# An antibody Fv against Bdellovibrio ClpS

The target is the ATP-dependent Clp protease adapter protein ClpS from Bdellovibrio sp.

Target sequence: MSTRPLNNPDFDLDIDNETEEPKQYKVLLMNDDYTPMDFVIFVLKKFFNKNETDAYQIMLDVHNKGSGLCGIYTFEVAESKVSQVNQFSKANQHPLTATLEEM

Starting Fv, numbered sequentially along each chain: VH: QVQLVQSGAEVKKPGASVKVSCKASGYTFTSYSMQWVRQAPGQGLEWMGEIFPSVGEAEYTENFKDRVTMTRDTSTSTVYMELSSLRSEDTAVYYCARFPKGPSRKPSLDVWGQGTLVTVSS VL: DIQMTQSPSSLSASVGDRVTITCGASENIDDNLNWYQQKPGKAPKLLIYGASNLEDGVPSRFSGSGSGTDFTLTISSLQPEDFATYYCQNSKETPLTFGQGTKVEIK

Predicted structure:
């Protein structure tokens, strides 16, 4: 009794096309108990080009939700933003940190 | 008991400088930005700029950026506004005001200093 | 810069009148609009924030409405203590510009 072989001509149905659709990353500010709220607002305006009310709302998310979404970027841009924020926070002696995570 | 208490009235000659102080009490000084607004006699309110006490950085309107400097002293919870090269048109009441109010509400100037009259006359 | 234009520049009204003041923004500011009251010789006092939210301690005869570019402050029944100058303010982005003011006077 013969059996038909399994035919799986397309084992990779997902197209991995990094040159056409680069992966996107969220940049988040993380809450801590020590960083002043106006410092968070300033960071959002300076590094993420947020207007007054958007910066304030994201600061509230950091305070109330533990993190705030600052933007969505390609990996290289997200990494640069994280580095800029963390360096600036350290230079001003605040523990505020940014992180990135894949969408 | 949030309060903003400003320095007293000043009389200056054209070309001089003035430095107005605004002492904050009753809240965490470094958690709110401070705004400066002026009002010429019989005129409306003119926004001049804001300072972030946690970093000491400021933003000014284009009209004032070459003549105004805003600073703060976190040890005394005080902001300062210095306006240089004074002209008669700078005669006004100068206000400091706190921005924003509380974590669940839209930003506003909820607490104002009493104002400081600066008179520029020859 | 966002420009704020109030109308009228002044008005005369009697105690008990319904008073309406309008404020137009040169571009969309969503609901990021504040209203202030100022009496002579005094600092401004916040009345309404976020276009329609009444500040604590402000009488309920004051109300705000609008969104986008067109906003209204209404005093439903004018009282003697309401004779003052009223200002709107953009709070969306710096410069945080004010309207030119509306003076409400006793008729």
């Amino acid at each position: 009794m013969s059996t038909r072989p399994l035919n799986n001509p397309d084992f990779d149905l997902d197209i991995d096309n990094e040159t056409e659709e680069p992966k996107q990353y969220k940049v988040l500010l993380m809450n801590d108990d020590y960083t002043p709220m106006d410092f968070v607002i300033f960071v959002l305006k300076k590094f993420f080009n947020k207007n007054e009310t958007d910066a304030y709302q994201i600061m509230l998310d950091v305070h109330n939700k533990g993190s705030g979404l600052c933007g969505i970027y390609t990996f290289e841009v997200a990494e640069s933003k994280v580095s800029q924020v963390n360096q600036f926070s350290k230079a001003n002696q605040h523990p505020l940190t940014a992180t990135l995570e894949e969408m | 008991q949030v309060q903003l208490v400003q320095s007293g009235a000043e009389v200056k000659k054209p070309g001089a400088s003035v430095k107005v102080s605004c002492k904050a009490s009753g809240y965490t000084f470094t958690s709110y930005s401070m705004q400066w607004v002026r009002q010429a006699p019989g005129q409306g309110l003119e926004w001049m700029g804001e300072i972030f006490p946690s970093v000491g950085e400021a933003e000014y309107t284009e009209n004032f950026k070459d003549r105004v400097t805003m600073t703060r002293d976190t040890s005394t919870s005080t902001v300062y506004m210095e306006l240089s090269s004074l002209r008669s048109e700078d005669t006004a009441v100068y206000y400091c005001a706190r921005f924003p109010k509380g974590p669940s509400r839209k930003p506003s100037l909820d607490v104002w200093g009493q104002g400081t009259l600066v008179t520029v006359s020859s | 810069d966002i420009q704020m234009t109030q109308s009228p520049s002044s008005l005369s009204a009697s105690v008990g009148d319904r008073v309406t003041i309008t404020c137009g923004a040169s571009e969309n500011i969503d609901d990021n609009l504040n209203w202030y009251q100022q009496k002579p010789g005094k600092a401004p006092k916040l009345l309404i924030y976020g276009a329609s939210n009444l500040e604590d301690g402000v009488p309920s005869r004051f109300s705000g409405s609008g969104s986008g570019t067109d906003f209204t402050l209404t005093i439903s029944s004018l009282q003697p203590e309401d004779f003052a100058t009223y200002y709107c303010q953009n709070s969306k982005e710096t410069p945080l510009t004010f309207g030119q003011g509306t003076k409400v006077e006793i008729k």

However plausible they look, all structures and binding outcomes here are computed, not measured.

## The heavy-chain loops and light-chain CDR3

Round 1 combines heavy-chain p.Ser31Trp and p.Pro100Val. Ser31 grazes target Pro36 and Asp38, while Pro100 has no lasting contact. Due to these mutations, the predicted interaction is undermined, and the starting design remains the reference. Trp31 rests on target Pro36 and Val100 stays clear of ClpS, so the contacts don't explain the loss.

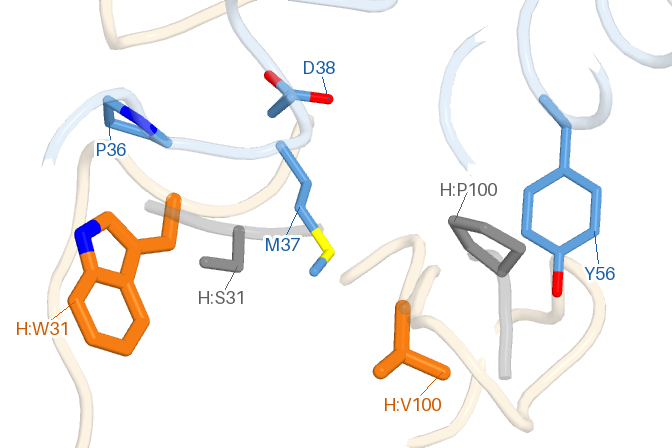
Heavy-chain p.Ser31Trp and p.Pro100Val, old side chains gray and new ones orange, with target Pro36, Met37, Asp38 and Tyr56 in blue. Dashes in these pictures mark polar contacts in a single prediction; only those that persist from model to model count as bonds in the text.

Round 2 changes only that noncontacting proline, with heavy-chain p.Pro100Leu. Binding-wise, the variant is predicted to be essentially unchanged and is not kept. Leucine also misses the target. This tolerance hints that Trp31 caused the earlier loss, though valine is untested alone.

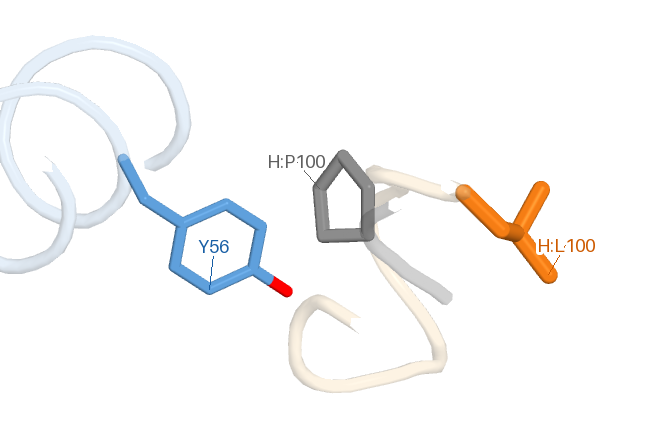
Heavy-chain p.Pro100Leu with target Tyr56.

Round 3 tries light-chain p.Ser91His, where serine brushes target Glu52 and Thr53. By the model's reckoning, the variant binds about as well as the reference, which stays. His91 gains a backbone hydrogen bond with target Thr53, apparently of little net value.

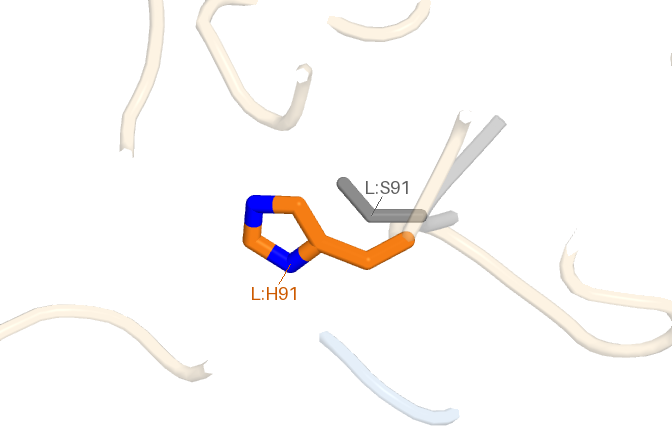
Light-chain p.Ser91His, with no target residue near enough to draw.

Round 4 makes heavy-chain p.Pro107Gln, replacing a proline that lies against target Tyr56. Placed in the reference, it shifts predicted binding favorably and is carried forward. Gln107 still meets target Tyr56, while heavy-chain Ser104 gains a backbone hydrogen bond to that tyrosine and heavy-chain Lys101 reaches target Asp38. Removing proline's backbone constraint may let CDR3 settle more closely.

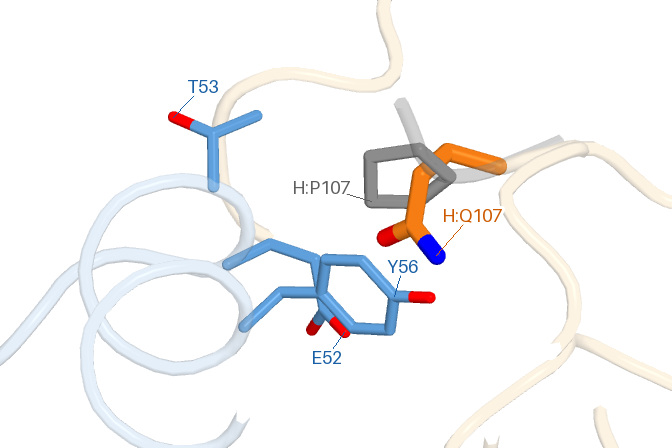
Heavy-chain p.Pro107Gln with target Glu52, Thr53 and Tyr56.

Round 5 pairs heavy-chain p.Tyr32Ser and p.Ser104Gly. Tyr32 has no stable contact, and Ser104 has its backbone bond to target Tyr56. Due to the pair, the modelled interaction is reinforced, giving a new reference. Gly104 keeps the bond and Ser32 skims target Asp38. Heavy-chain Thr30 now engages target Pro36 and Asp38, and heavy-chain Lys101 reaches target Met37, although heavy-chain Phe52 leaves target Lys45. Smaller side chains may permit a closer approach, but neither mutation can be credited alone.

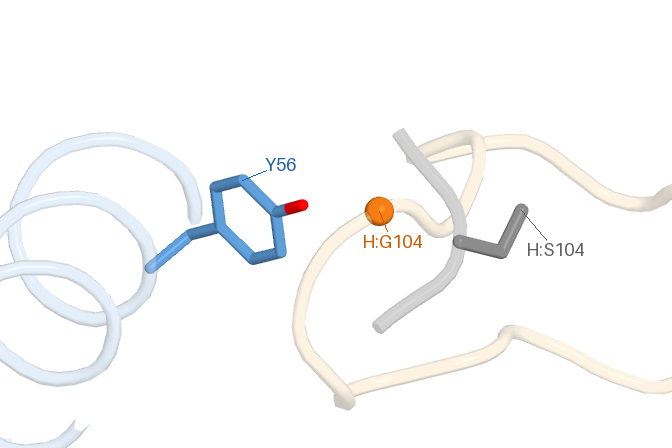
Heavy-chain p.Ser104Gly with target Tyr56.

## Across the target helices

Round 6 combines heavy-chain p.Phe52Val with light-chain p.Lys92Tyr. The phenylalanine covers target Asp38 and Phe42; the lysine bonds backbone to backbone with target Glu52 and Thr53. Binding-wise, the variant is predicted to be severely impaired and is dropped. Both positions keep those partners, and Tyr92 adds a hydrogen bond to target Asn51. However, heavy-chain Thr30 loses its bond to target Asp38, and heavy-chain Lys101 leaves target Met37. Valine may be too small to seat the heavy chain, though the tyrosine could also contribute.

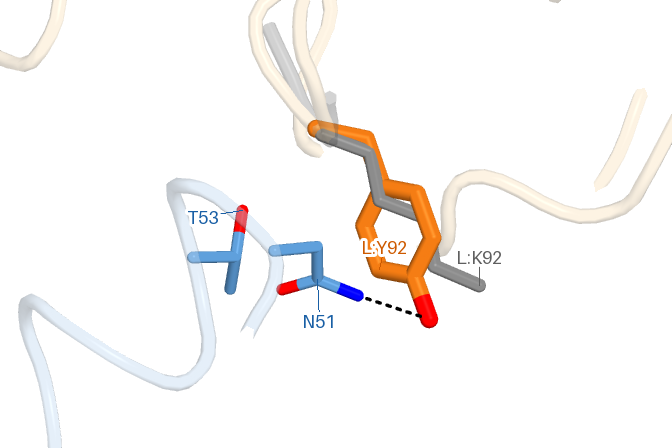
Light-chain p.Lys92Tyr with target Asn51 and Thr53.

Round 7 brings heavy-chain p.Ser33Thr, p.Lys101Trp, p.Gly102Asn and p.Arg105Lys. Ser33 has no lasting contact, while Gly102 and Arg105 make backbone hydrogen bonds to target Tyr56. Lys101 lies along target Met37, Asp38 and Ile41, forming a salt bridge with target Glu52 but sitting near the like-charged target Lys45. By the model's reckoning, the variant is a stronger binder and becomes the reference.

Trp101 spans target Met37, Asp38, Ile41, Glu52, Tyr56 and Met59. Asn102 and Lys105 preserve the backbone bonds, and Thr33 grazes target Asp38. Heavy-chain Phe52 regains target Lys45, while heavy-chain Phe99 and Pro103 give up some packing. A broad, uncharged indole plausibly suits this largely hydrophobic patch enough to repay the lost salt bridge, although its contribution is not isolated.

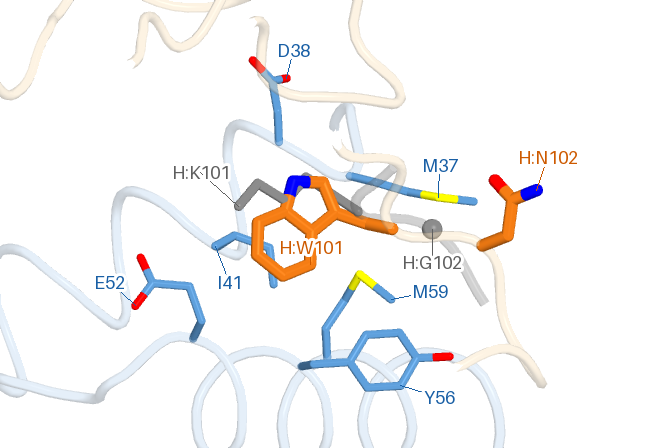
Heavy-chain p.Lys101Trp and p.Gly102Asn with target Met37, Asp38, Ile41, Glu52, Tyr56 and Met59.

## Around heavy-chain CDR2

Round 8 tests heavy-chain p.Glu50Tyr and p.Pro103Ile. Glu50 sits near the like-charged target Glu52, and Pro103 touches target Met37 and Leu60. Placed in the reference, the pair shifts predicted binding very unfavorably and is discarded. Tyr50 meets target Tyr56, and Ile103 meets target Asp32 and Met37, but the pose moves. Heavy-chain Thr30 and Ser54 lose hydrogen bonds to the target backbone, suggesting that the added bulk is accommodated at the expense of existing anchors.

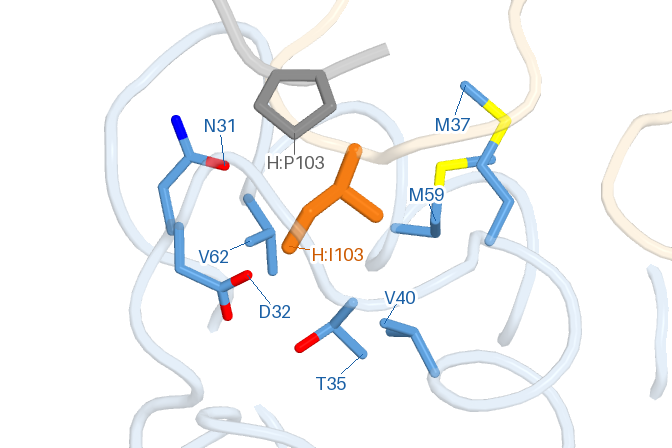
Heavy-chain p.Pro103Ile, with the old binder overlaid on the new pose, among target residues including Asp32, Met37 and Met59.

Round 9 makes heavy-chain p.Glu57Ile, where glutamate leans on target Phe42. Due to this mutation, the computed interaction is badly undermined, so glutamate stays. Ile57 still touches that ring, but heavy-chain Ser54 loses its bond to target Phe39, and heavy-chain Trp101 and Pro103 lose some packing. A branched hydrophobe may disturb the loop's seating even beside an aromatic partner.

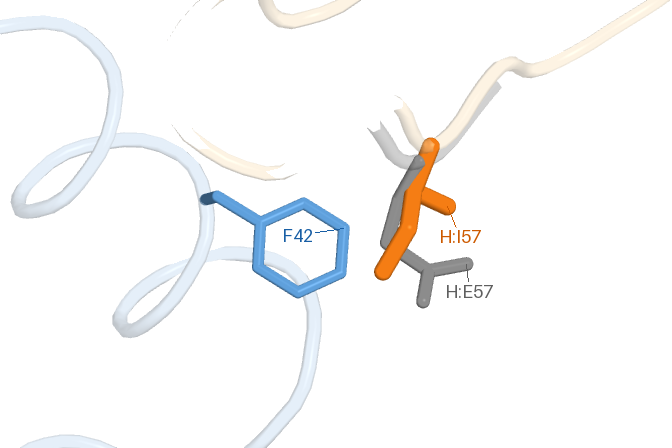
Heavy-chain p.Glu57Ile with target Phe42.

Round 10 joins heavy-chain p.Thr30Gly and p.Phe52Leu. Thr30 touches target Pro36 and bonds to the backbone of target Asp38; Phe52 covers target Asp38, Ile41, Phe42 and Lys45. Binding-wise, the variant is predicted to be greatly impaired and is set aside. Gly30 retains only the backbone bond, and Leu52 misses target Ile41 and Lys45. Heavy-chain Val55 also trades target Phe88 for Asp38. As in round 6, losing the flat ring is a plausible but unisolated cause.

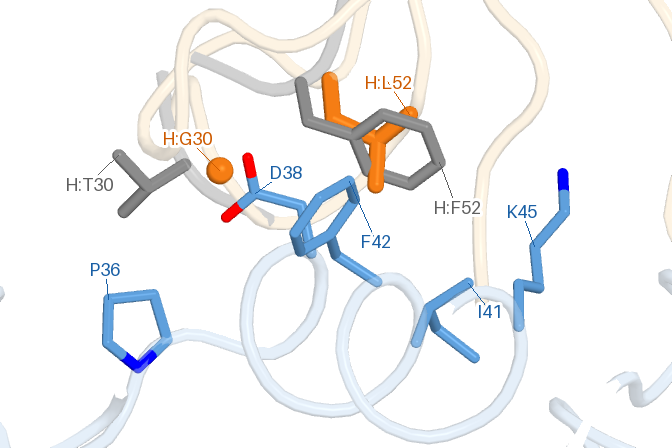
Heavy-chain p.Phe52Leu and p.Thr30Gly with target Pro36, Asp38, Ile41, Phe42 and Lys45.

## Around target Glu52 and Tyr56

Round 11 combines heavy-chain p.Trp101Gly and p.Gln107Phe with light-chain p.Glu93Tyr and p.Thr94Trp. Trp101 covers its broad patch, Gln107 touches target Tyr56, Glu93 brushes target Asn51 and Glu52, and Thr94 holds target Glu52 through packing and a backbone bond. By the model's reckoning, this is a far weaker binder, and the reference stands. Gly101 scarcely reaches target Met37, and Trp94 makes only glancing contacts. Phe107 finds target Glu52 and Tyr93 finds target Asn51, but these aromatics apparently cannot replace what is lost.

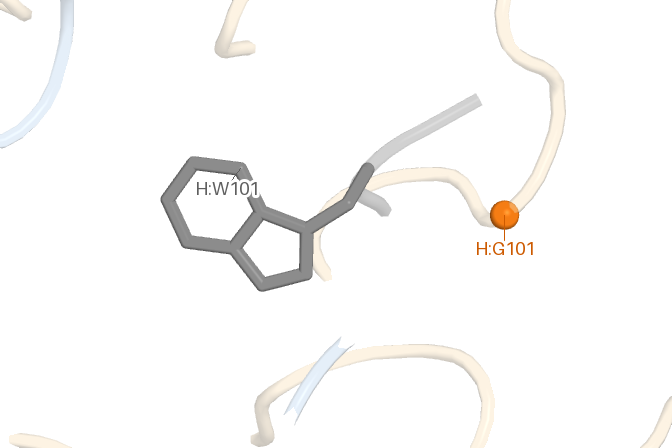
Heavy-chain p.Trp101Gly, with the old binder overlaid on the new pose and no target residue near enough to draw.

Round 12 introduces heavy-chain p.Ser32His, p.Trp101Tyr and p.Gln107Gly with light-chain p.Asn32Tyr. Ser32 skims target Asp38, Trp101 and Gln107 sit as before, and Asn32 hydrogen-bonds to target Thr53. Placed in the reference, the set sharply lowers predicted binding and is rejected. His32 still skims, Tyr101 keeps only target Met37, Asp38 and Tyr56, and Gly107 loses contact. Light-chain Tyr32 touches target Thr53 without the hydrogen bond. Reduced coverage at heavy-chain 101 probably contributes, as may the loss of backbone bonds from heavy-chain Gly104 and Lys105 to target Tyr56.

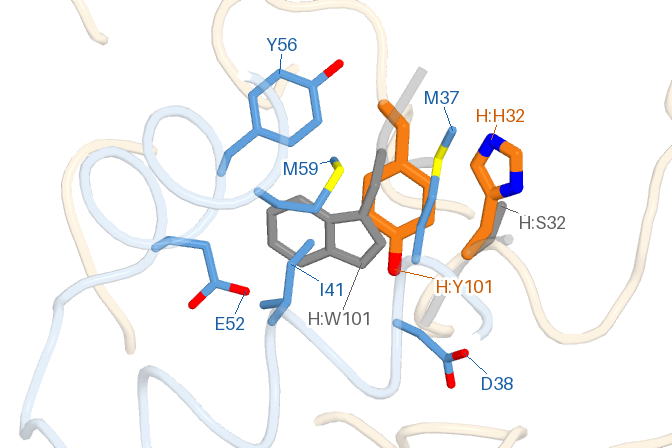
Heavy-chain p.Trp101Tyr and p.Ser32His with target Met37, Asp38, Ile41, Glu52, Tyr56 and Met59.

Round 13 tries heavy-chain p.Glu50Thr, removing the negative charge near target Glu52. Due to this mutation, the predicted interaction is undermined, and glutamate is retained. Thr50 has no stable contact, and heavy-chain Trp101, Pro103 and Gly104 lose contacts with target Glu52, Leu60 and Tyr56, respectively. Glu50, which pairs with target Lys45 in the starting design, may help organize this region despite the apparent repulsion.

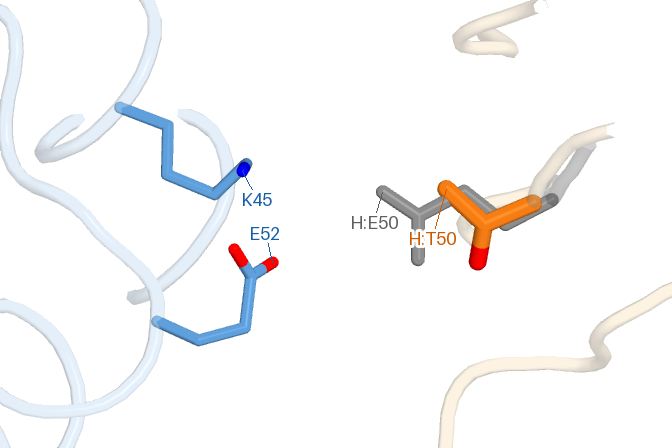
Heavy-chain p.Glu50Thr with target Lys45 and Glu52.

Round 14 pairs heavy-chain p.Gln107Ile with light-chain p.Thr94Arg, replacing residues that touch target Tyr56 and Glu52, respectively. Binding-wise, the variant is predicted to be strongly impaired and is not adopted. Ile107 spreads over target Glu52, Thr53 and Tyr56, while Arg94 forms a salt bridge with target Glu52 but approaches target Lys45. That repulsion, along with heavy-chain Gly104 losing its backbone bond, may outweigh the gains.

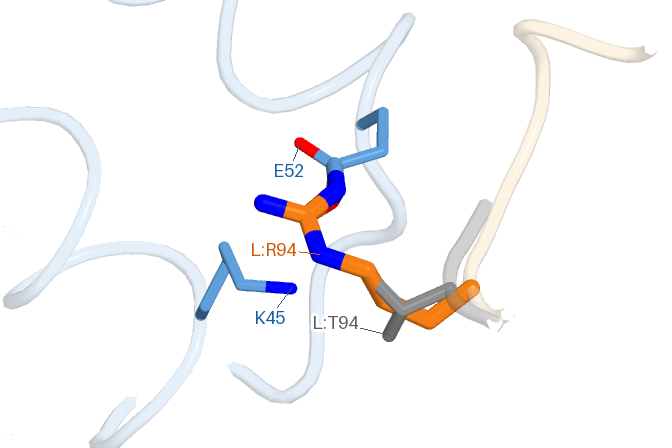
Light-chain p.Thr94Arg with target Lys45 and Glu52.

## Around target Pro36 and Asp38

Round 15 makes heavy-chain p.Ser54Gly and p.Asn102His. Ser54 touches target Pro36 and hydrogen-bonds to target Asp38 and the Phe39 backbone; Asn102 has a backbone bond to target Tyr56. By the model's reckoning, the variant binds far more weakly than the reference, which stays. His102 preserves its bond, but Gly54 keeps only a backbone bond to target Asp38. The missing hydroxyl, well suited to the polar groups at a helix start, is the likelier cause.

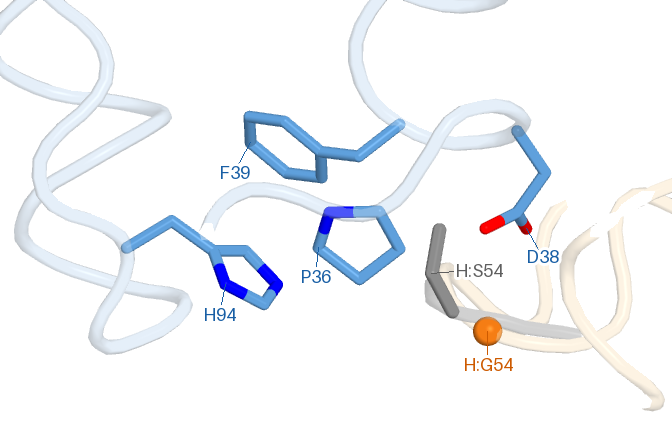
Heavy-chain p.Ser54Gly with target Pro36, Asp38, Phe39 and His94.

Round 16 tests heavy-chain p.Thr30Ile, where threonine touches target Pro36 and bonds to the backbone of target Asp38. Placed in the reference, it shifts predicted binding unfavorably and is dropped. Ile30 keeps the packing but loses the bond, and heavy-chain Trp101 leaves target Met37 and Met59. The larger side chain may hold the backbones apart.

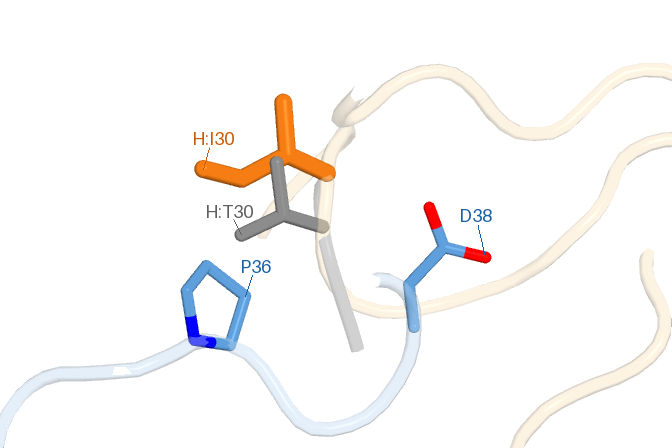
Heavy-chain p.Thr30Ile with target Pro36 and Asp38.

Round 17 combines heavy-chain p.Thr30Val, p.Glu50Ala, p.Phe52Trp and p.Gln107His. Thr30 holds target Pro36 and Asp38, Glu50 neighbors target Glu52, Phe52 lies along the target's Asp38 to Lys45 stretch, and Gln107 touches target Tyr56. Due to these mutations, the modelled interaction is severely undermined, and none is kept. Val30 loses the backbone bond, Ala50 has no lasting contact, Trp52 misses target Ile41, and His107 keeps its partner. Heavy-chain Trp101 again leaves the target methionines, echoing round 16, so position 30 may share the blame.

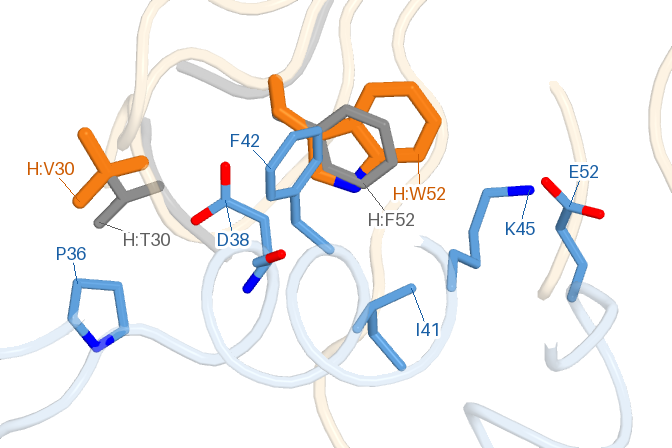
Heavy-chain p.Phe52Trp and p.Thr30Val with target Pro36, Asp38, Ile41, Phe42, Lys45 and Glu52.

## The interface as a whole

The best design comes from round 7 and is predicted to bind far better than the start, with a confidently modelled interface. It carries heavy-chain p.Tyr32Ser, p.Ser33Thr, p.Lys101Trp, p.Gly102Asn, p.Ser104Gly, p.Arg105Lys and p.Pro107Gln, with the light chain unchanged.

Final Fv: VH: QVQLVQSGAEVKKPGASVKVSCKASGYTFTSSTMQWVRQAPGQGLEWMGEIFPSVGEAEYTENFKDRVTMTRDTSTSTVYMELSSLRSEDTAVYYCARFPWNPGKKQSLDVWGQGTLVTVSS VL: DIQMTQSPSSLSASVGDRVTITCGASENIDDNLNWYQQKPGKAPKLLIYGASNLEDGVPSRFSGSGSGTDFTLTISSLQPEDFATYYCQNSKETPLTFGQGTKVEIK

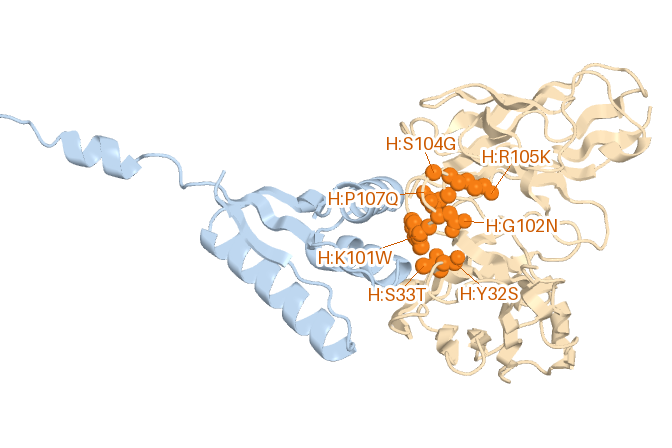
The final complex, with ClpS pale blue, the Fv pale orange and side chains that differ from the start as orange spheres.

The predictions favor an aromatic core on the heavy chain: Trp101 across target Met37, Ile41, Tyr56 and Met59, and Phe52 along target Asp38, Ile41, Phe42 and Lys45, though neither is ever mutated alone. Beside them, heavy-chain Val55 meets target Phe39, Phe42 and Phe88.

Around that core, they favor small hydroxyl residues at heavy-chain 30 and 54 beside target Pro36 and Asp38, glutamates at heavy-chain 50 and 57, and glutamine at heavy-chain 107, in a loop whose backbone bonds to target Tyr56. Heavy-chain Glu59 pairs with target Lys45, while light-chain Asn32, Lys92 and Thr94 hold target Glu52 and Thr53.

They argue against shrinking the central aromatics, putting branched hydrophobes at heavy-chain 30 or 57, or changing charges near target Glu52 without allowing for neighboring Lys45. Added bulk that gains a local contact while breaking the existing backbone hydrogen bonds is generally predicted to weaken binding.